Mutating an antibody Fv against bacterial arsenate reductase

Target, arsenate reductase: MALTIWHNPRCSKSRATLALIEAAGIDPEVRRYLDDPPSPAELGATLEALGLQPWELARMGEPLAAELGLSDLRRDATARDEWIAILSANPRLIERPVVITGDGRAALGRPPENVAGLL

Starting Fv: VH: EVQLVQSGAEVKKPGESLKISCKGSGYIFLFSFIGWVRQMPGKGLEWMGMIVFYRLRKRYSPSFQGQVTISADKSITTAYLQWSSLKASDTAMYYCARIEFDGTTPMAGPWGQGTLVTVSS VL: DIVMTQTPLSSPVTLGQPASISCRSSQSLENEDGENSLSWLQQRPGQPPRLLIYKADERASGVPDRFSGSGAGTDFTLKISRVEAEDVGVYYCMQEEEFPFTFGGGTKVEIK

The predicted pose of the binder on its target:
């Protein structure tokens, strides 16, 4: 089974999710997304697989989110591409971990057990 | 490579207005922040505020709120620091610096060369 | 605002000997990802500040390896293993955990 995790090793949810995947006998591709951020196109496809809008994947508690004024940005179709561009350019704002299967399913490992259905 | 070049030294009288500039060269990113730092004669450093080119959003340190205006012109990658009415206590060296959110922690640098502002009768 | 307390105020050193500068913050500088939002700056006489260390222990590009940072939480240290003449200047710690970012009071390093 091809499986990719957008991993932050400093995040407990990300570590716990990786541990769940490994306990299921899967050796996932580990993507250090903070150093290798998703493109806008890749992020758009991932959001569709997650069933989320970009503002639902944004870490709004981050100081950078406040400094960029994201609380004031529209949360509708007119701003969707702007949100995606912001997240792609500022990957620390992307909620983690994201787990993506080779067949195009995805889940957010918050809580880590959310990814069980992909395994 | 990014460099910040500040406008030249200023000698002013109390009550006069002033606008100094910080121009970026090289690659300047839409989500880059430019901050302003004051260094009073013989004293340490203090952040005054910052501005991001994205929607020209700005933040002031509380002690500088209402004392100065920070602005920017994205088309020439320039940030500005402005006083409507200078005081003798505004005599200081003023630096600009780029603030980057590289990974999970912001990082200040490079710094401009400084603009000396002298306010005296 | 986070208060940064820096010691000593002055550090006269013999050329080639080590220097150590301490910085303490009024609250933890550890962010959600476990990184410490603490930088060290060098200001040589008549020059603007220059970044030496970020994230408490990471050297900025072009900074000699005789400079090292350590510490976590509220207590941080900058060490210069062998002070050279070009190291004369004032050193500042700066927290980047919350705006406004704030500086320590500075430590003057000079050759005695």
């Amino acid at each position: 089974m091809a499986l990719t995790i957008w991993h932050n090793p400093r995040c407990s949810k990300s570590r716990a999710t990786l541990a769940l995947i490994e306990a299921a006998g899967i050796d996932p591709e580990v993507r250090r997304y903070l150093d290798d951020p998703p493109s806008p196109a890749e992020l758009g496809a991932t959001l569709e697989a997650l069933g989320l809008q970009p503002w639902e994947l944004a870490r709004m508690g981050e100081p950078l989110a406040a400094e960029l004024g994201l609380s004031d940005l529209r949360r509708d179709a007119t701003a969707r591409d702007e949100w995606i561009a912001i997240l792609s350019a500022n990957p620390r704002l992307i909620e983690r971990p994201v787990v993506i299967t080779g067949d195009g399913r995805a889940a957010l490992g918050r809580p880590p057990e959310n990814v069980a259905g992909l395994l | 490579e990014v460099q910040l070049v500040q406008s030249g030294a200023e000698v002013k009288k109390p009550g006069e207005s002033l606008k100094i500039s910080c121009k970026g060269s090289g690659y300047i990113f839409l989500f880059s922040f430019i901050g302003w730092v004051r260094q009073m004669p013989g004293k340490g450093l203090e952040w005054m505020g910052m501005i991001v080119f994205y929607r020209l959003r700005k933040r002031y340190s509380p002690s500088f709120q209402g004392q100065v205006t920070i602005s920017a012109d994205k088309s020439i990658t320039t940030a500005y620091l402005q006083w409507s009415s200078l005081k003798a206590s505004d005599t200081a060296m003023y630096y600009c610096a780029r603030i980057e959110f590289d990974g999970t922690t912001p990082m200040a640098g490079p710094w401009g060369q400084g603009t000396l502002v002298t306010v005296s009768s | 605002d986070i208060v940064m307390t820096q010691t000593p105020l002055s550090s006269p050193v013999t050329l080639g000997q080590p220097a150590s500068i301490s910085c303490r913050s009024s609250q933890s500088l550890e962010n959600e990802d476990g990184e410490n939002s603490l930088s060290w700056l060098q200001q040589r006489p008549g020059q603007p500040p220059r970044l030496l260390i970020y994230k408490a222990d990471e050297r900025a590009s072009g900074v000699p390896d005789r400079f090292s940072g350590s510490g976590a939480g509220t207590d941080f240290t900058l060490k210069i293993s062998r002070v050279e003449a070009e190291d004369v200047g004032v050193y500042y710690c700066m927290q980047e955990e919350e705006f406004p970012f704030t500086f320590g009071g500075g430590t003057k390093v000079e050759i005695k």

The site centred on a hydrophobic patch formed by the target's helical residues Leu64, Leu68, Ile86 and Ala89, bordered by acidic Glu67, Asp72 and Glu82. The heavy chain (HC) covered this region and reached target Arg92, while CDR1 of the light chain (LC) met target Arg10 and Arg96. Below, binder residues carry HC or LC and all others belong to the target, with sequential numbering along each chain. All structures and outcomes here were predicted by computation, and none was checked at the bench. Each design was compared with its parent, the best design up to that point.

1. Changing HC isoleucine 28 to asparagine, HC phenylalanine 101 to tyrosine and LC glutamate 35 to tyrosine left the design about level with the parent by the score. HC position 28 had no stable target contact with either side chain. HC Tyr101, in CDR3, kept the ring against Leu64 and also lay against Arg92, while LC Tyr35 still packed with Arg10 but gave up the salt bridge. Elsewhere, HC Arg55 exchanged its salt bridge to Glu82 for a hydrogen bond to the Gly69 backbone. Gains and losses may have cancelled, and the starting Fv remained the parent.

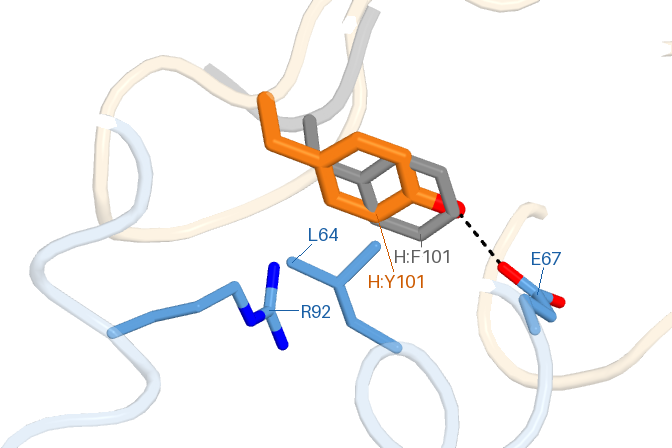
HC phenylalanine 101 to tyrosine, with the old side chain in gray, the new one in orange and target Leu64, Glu67 and Arg92 in blue. Dashes in these pictures mark polar contacts in a single prediction; the description keeps to bonds found in a majority of the models.

2. HC phenylalanine 101 to tyrosine and LC glutamate 35 to tyrosine were next combined with LC phenylalanine 99 to valine, and the modelled interface improved. HC Tyr101 rested on Leu64 as phenylalanine had, and LC Tyr35 lay against Arg10 without the former salt bridge. LC position 99, in CDR3, only grazed Glu67 before and after. These contacts did not explain the gain, and since design 1 also differed at HC position 28, the valine could not be credited alone. All three mutations were carried forward.

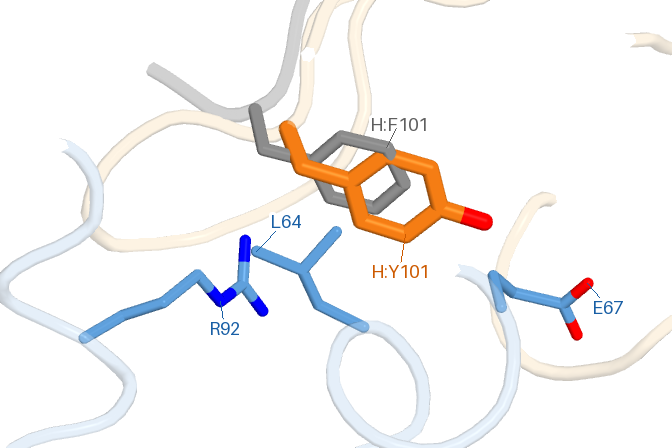
HC phenylalanine 101 to tyrosine, beside target Leu64, Glu67 and Arg92.

3. Mutating HC arginine 57 to asparagine together with HC threonine 105 to alanine was expected to hurt. In CDR2, HC Arg57 had lain across Leu68 and Gly69 and formed a salt bridge with Asp72. Asparagine kept the packing and hydrogen bonded to the backbone of Ala66 and Glu67, but a short, neutral amide could not replace the charge pair. HC position 105 merely brushed Arg92 either way. HC Arg59 also stopped packing against Glu67, and new contacts from HC Arg55, HC Tyr101 and HC Thr104 apparently did not compensate. Neither mutation was kept.

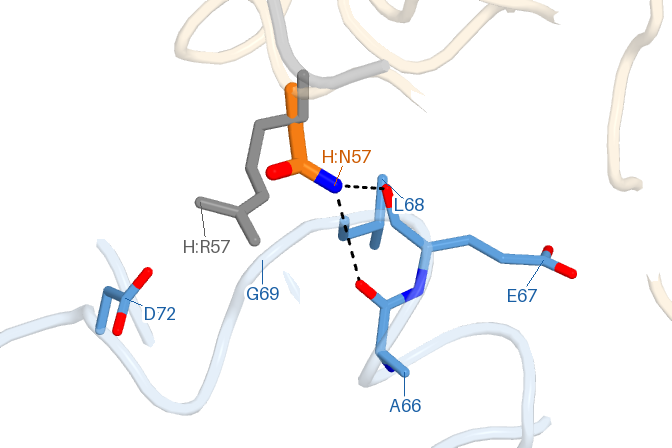
HC arginine 57 to asparagine, with target Ala66 through Gly69 and Asp72.

4. On its own, HC arginine 57 to asparagine was inferior to the parent by the score. The same backbone hydrogen bonds formed, but the Asp72 salt bridge and Gly69 packing disappeared, and HC Tyr54 came away from Leu68. The asparagine was therefore unfavorable even without the alanine, perhaps because a long, positive side chain better suited this acidic edge of the patch. Design 2 stayed the parent.

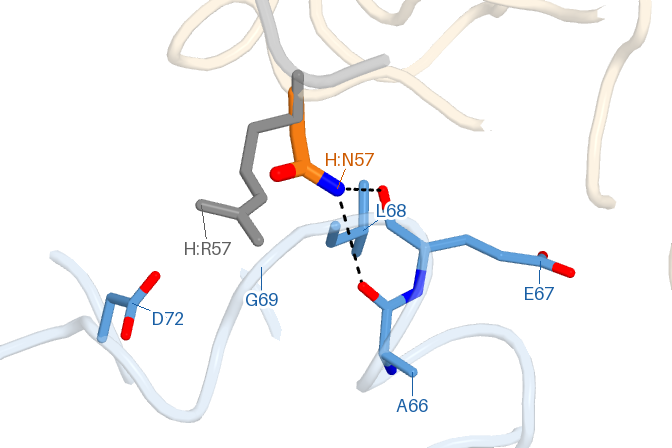
HC arginine 57 to asparagine, near target Ala66, Glu67, Leu68, Gly69 and Asp72.

5. With HC arginine 55 to tyrosine, the modelled interface deteriorated sharply. The arginine had paired with Glu82 from CDR2, whereas the mutant could not be placed reliably on the target, so its contacts were unknown. Design 1 had lost that salt bridge without an overall cost, which suggested a broader problem, such as removing positive charge or fitting a rigid ring where a flexible chain had been. The mutation was dropped.

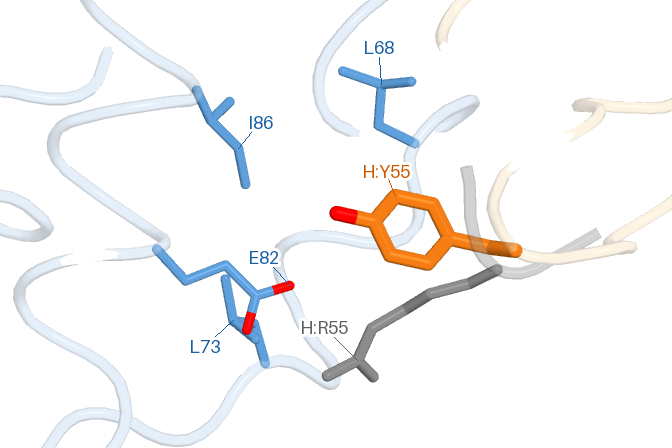
HC arginine 55 to tyrosine, overlaid on the parent's pose, with target Leu68, Leu73, Glu82 and Ile86.

6. The pairing of HC glycine 103 to proline with LC glutamate 32 to asparagine was expected to help. Where glycine had hardly reached Leu34 and Arg92, the proline ring packed against both, and it may also have stiffened HC CDR3. LC Glu32 had formed a salt bridge with target Arg59 but sat near the like charge of Glu62. Neutral LC Asn32 instead packed against Glu62 and hydrogen bonded to it, plausibly relieving repulsion. Arg92 gained a salt bridge with LC Asp33, and its backbone hydrogen bond switched from HC Thr104 to HC Tyr101. Either mutation could have driven the gain, and both entered the new parent.

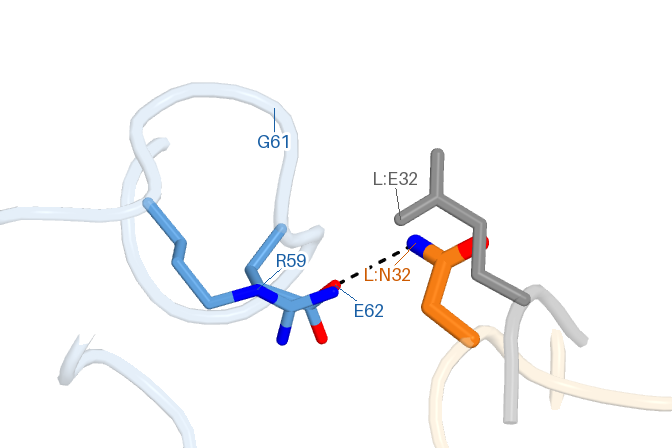
LC glutamate 32 to asparagine, with target Arg59, Gly61 and Glu62.

7. A design carrying HC phenylalanine 31 to tyrosine, HC arginine 55 to valine and LC glycine 34 to aspartate was far inferior by the score. It gave no dependable pose, leaving only the parent's contacts as clues. HC Phe31 had nestled among Leu68, Ile86, Ala89 and Asn90, where a hydroxyl might be costly to bury. LC Gly34 had made a backbone hydrogen bond with Arg10 that a side chain might disturb, while HC Arg55 by then only skimmed Leu73 and Glu82. The cause could not be isolated, and all three were discarded.

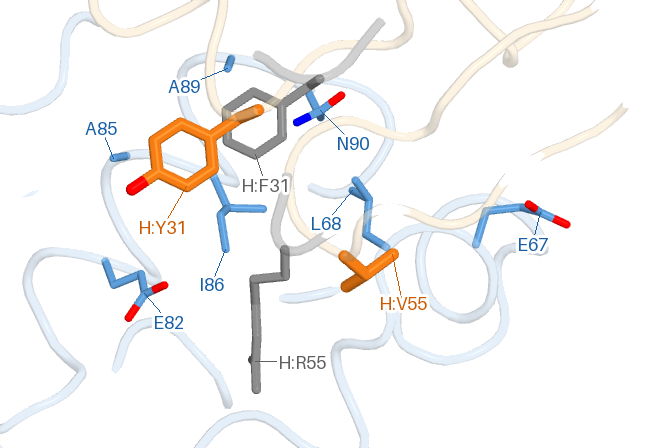
HC phenylalanine 31 to tyrosine and HC arginine 55 to valine, with target residues including Leu68, Glu82, Ile86, Ala89 and Asn90.

8. Together, HC arginine 59 to tyrosine, HC threonine 104 to valine and LC tyrosine 35 to glutamine were expected to hurt badly. In the parent, HC Arg59 had a salt bridge with Glu67, HC Thr104 touched target Asp35, and LC Tyr35 lay against Arg10. No trustworthy arrangement emerged for the mutant. Losing a charge partner, a hydroxyl beside an acid or a ring beside an arginine could each have contributed, and the parent was retained.

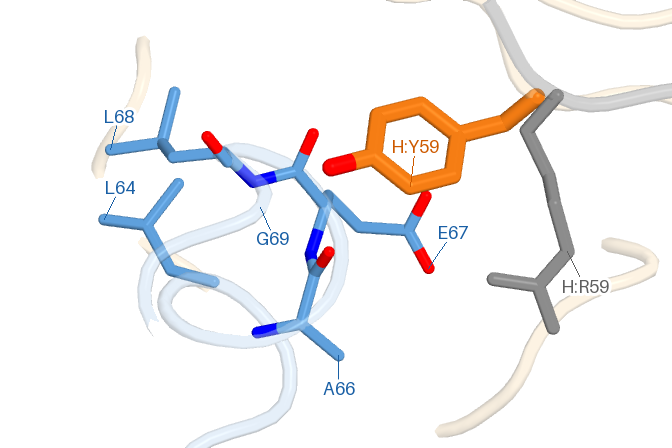
HC arginine 59 to tyrosine, superimposed on the parent's pose, with target Leu64 and Ala66 through Gly69.

9. When HC arginine 57 to asparagine was made in the design 6 parent, the modelled interface deteriorated severely. Packing against Leu68 and Gly69 dwindled to glancing contact with those residues and Glu67, and HC Phe31 lost Asn90. This parent showed no salt bridge from HC Arg57 to Asp72, so the arginine's value probably included its reach and packing as well as its charge. The mutation was again set aside.

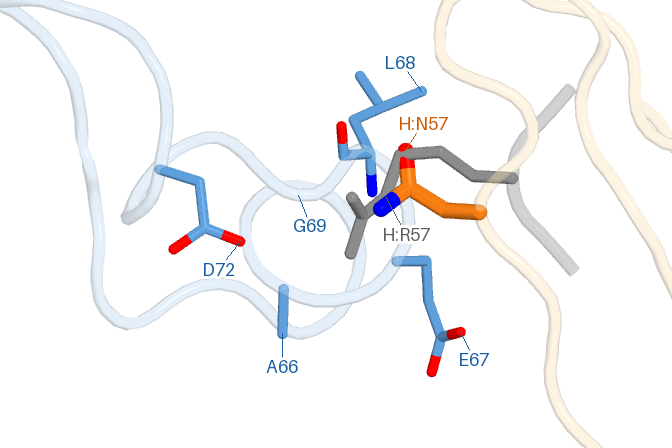
HC arginine 57 to asparagine, alongside target Ala66 through Gly69 and Asp72.

10. The single mutation of HC valine 52 to lysine made a design greatly inferior by the score. The valine had sat against Leu68 from CDR2, and with lysine the complex could not be modelled with confidence. Despite the acids nearby, this position seemed to need a compact, nonpolar side chain, since an amine pressed against leucine loses water without gaining a partner. Valine stayed.

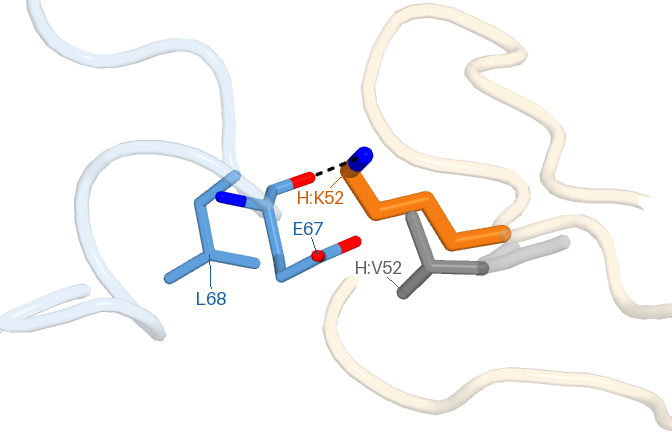
HC valine 52 to lysine, with target Glu67 and Leu68.

11. Combining HC phenylalanine 31 to asparagine, HC phenylalanine 33 to tryptophan and HC threonine 104 to asparagine was expected to do substantial harm. The parent's CDR1 rings had covered much of the hydrophobic patch, with HC Phe33 on Leu64, Glu67 and Leu68, while HC Thr104 met target Asp35. The mutant's placement was too uncertain to read. A small amide may have left the patch uncovered, or tryptophan may have crowded it, but the effects were inseparable. None was adopted.

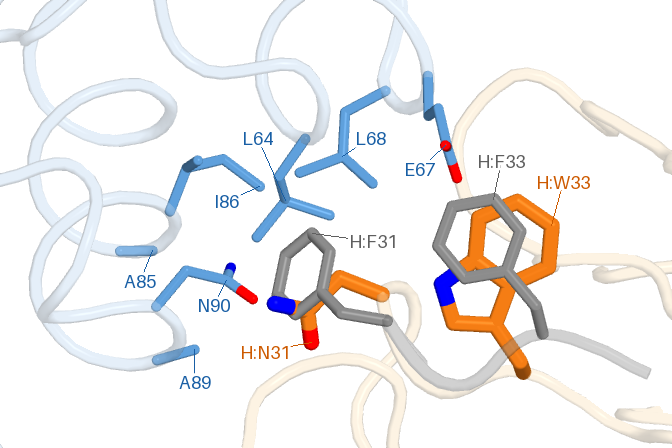
HC phenylalanine 31 to asparagine and HC phenylalanine 33 to tryptophan, with target residues including Leu64, Glu67, Leu68, Ile86 and Ala89.

12. After HC valine 52 to asparagine, HC arginine 57 to histidine and LC tyrosine 35 to phenylalanine, the modelled interface deteriorated markedly. HC Asn52 still met Leu68, though with a polar group. HC His57 packed along Glu67, Leu68 and Gly69 and hydrogen bonded to the Ala66 backbone. LC Phe35 left Arg10 and only brushed Arg92, while LC Glu30 picked up a salt bridge with Arg10. HC Phe31, HC Tyr54 and HC Thr104 each lost some packing, so the new polar contacts may have come at the price of a poorer fit. Design 6 remained the parent.

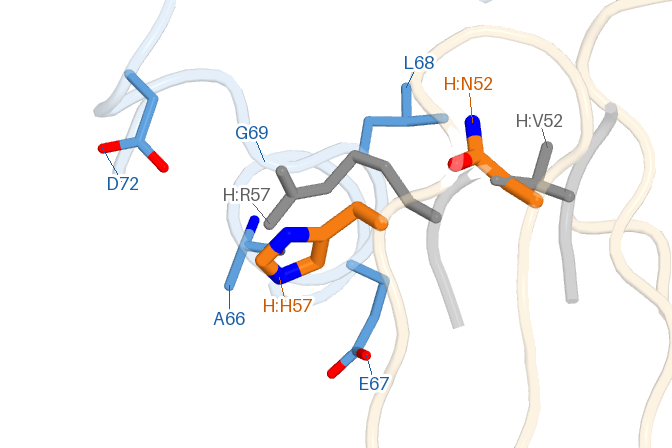
HC arginine 57 to histidine and HC valine 52 to asparagine, with target Ala66 through Gly69 and Asp72.

13. Changing HC aspartate 102 to leucine gave a design superior by the score. The aspartate had no lasting target contact and the leucine only grazed Arg92, so the benefit was probably indirect, perhaps through the shape of HC CDR3. The backbone hydrogen bond with Arg92 moved from HC Tyr101 to HC Pro103, and LC Asp33 gained packing and a backbone hydrogen bond with Arg10. Meanwhile, HC Arg57 released Gly69 and HC Thr104 released target Asp35. This design became the parent.

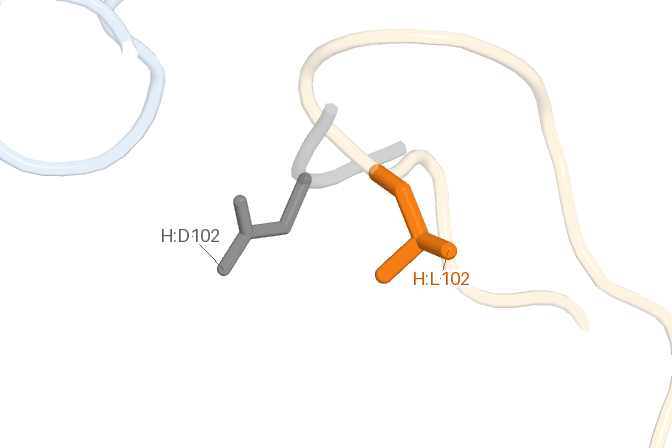
HC aspartate 102 to leucine, with no target residue near enough to be drawn.

14. The set of HC phenylalanine 29 to asparagine, HC methionine 50 to lysine and LC tyrosine 35 to glutamate was expected to hurt greatly. HC position 29 lost its faint touch on Ala89, while HC Lys50 kept methionine's packing against Glu67 and added a salt bridge. LC Glu35 paired with Arg92, abandoning the tyrosine's packing and hydrogen bond with Arg10, and LC Asp33 lost its hold on Arg10 too. The new salt bridges may have been outweighed by that loss, or by replacing hydrophobic side chains that supported the HC loops. None was carried forward.

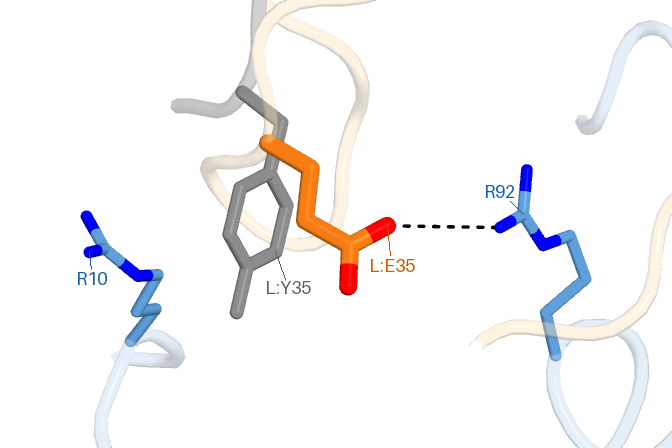
LC tyrosine 35 to glutamate, with target Arg10 and Arg92.

Design 13 was the best overall, far superior to the start by the score and with a confidently predicted interface. It carried HC phenylalanine 101 to tyrosine, HC aspartate 102 to leucine, HC glycine 103 to proline, LC glutamate 32 to asparagine, LC glutamate 35 to tyrosine and LC phenylalanine 99 to valine.

Final Fv: VH: EVQLVQSGAEVKKPGESLKISCKGSGYIFLFSFIGWVRQMPGKGLEWMGMIVFYRLRKRYSPSFQGQVTISADKSITTAYLQWSSLKASDTAMYYCARIEYLPTTPMAGPWGQGTLVTVSS VL: DIVMTQTPLSSPVTLGQPASISCRSSQSLENNDGYNSLSWLQQRPGQPPRLLIYKADERASGVPDRFSGSGAGTDFTLKISRVEAEDVGVYYCMQEEEVPFTFGGGTKVEIK

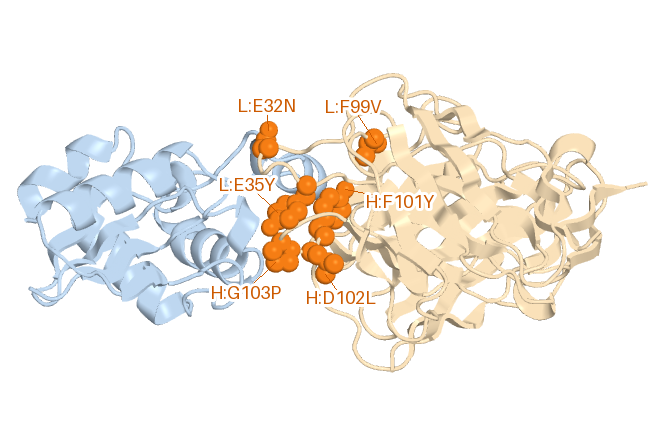
The whole final complex, with the target in pale blue, the binder in pale orange and side chains that differ from the start as orange spheres.

For this target, the predictions favored aromatic and compact nonpolar side chains over the helical patch: HC Phe31, HC Phe33, HC Val52, HC Tyr54 and HC Tyr101. Along its acidic border they favored arginine at HC positions 55, 57 and 59, the latter two pairing with Asp72 and Glu67. On the basic side, the preferred arrangement put HC Pro103 by Leu34 and Arg92, LC Asp33 with Arg92 and Arg96, and LC Gly34 and LC Tyr35 against Arg10, with neutral LC Asn32 facing Glu62. Leucine was preferred to aspartate at HC position 102 despite little direct contact.

The clearest things to avoid, each modelled alone, were lysine at HC position 52, tyrosine at HC position 55 and asparagine at HC position 57. Combined mutations argued more tentatively against altering the HC CDR1 phenylalanines or pulling LC CDR1 off Arg10, even in exchange for extra salt bridges.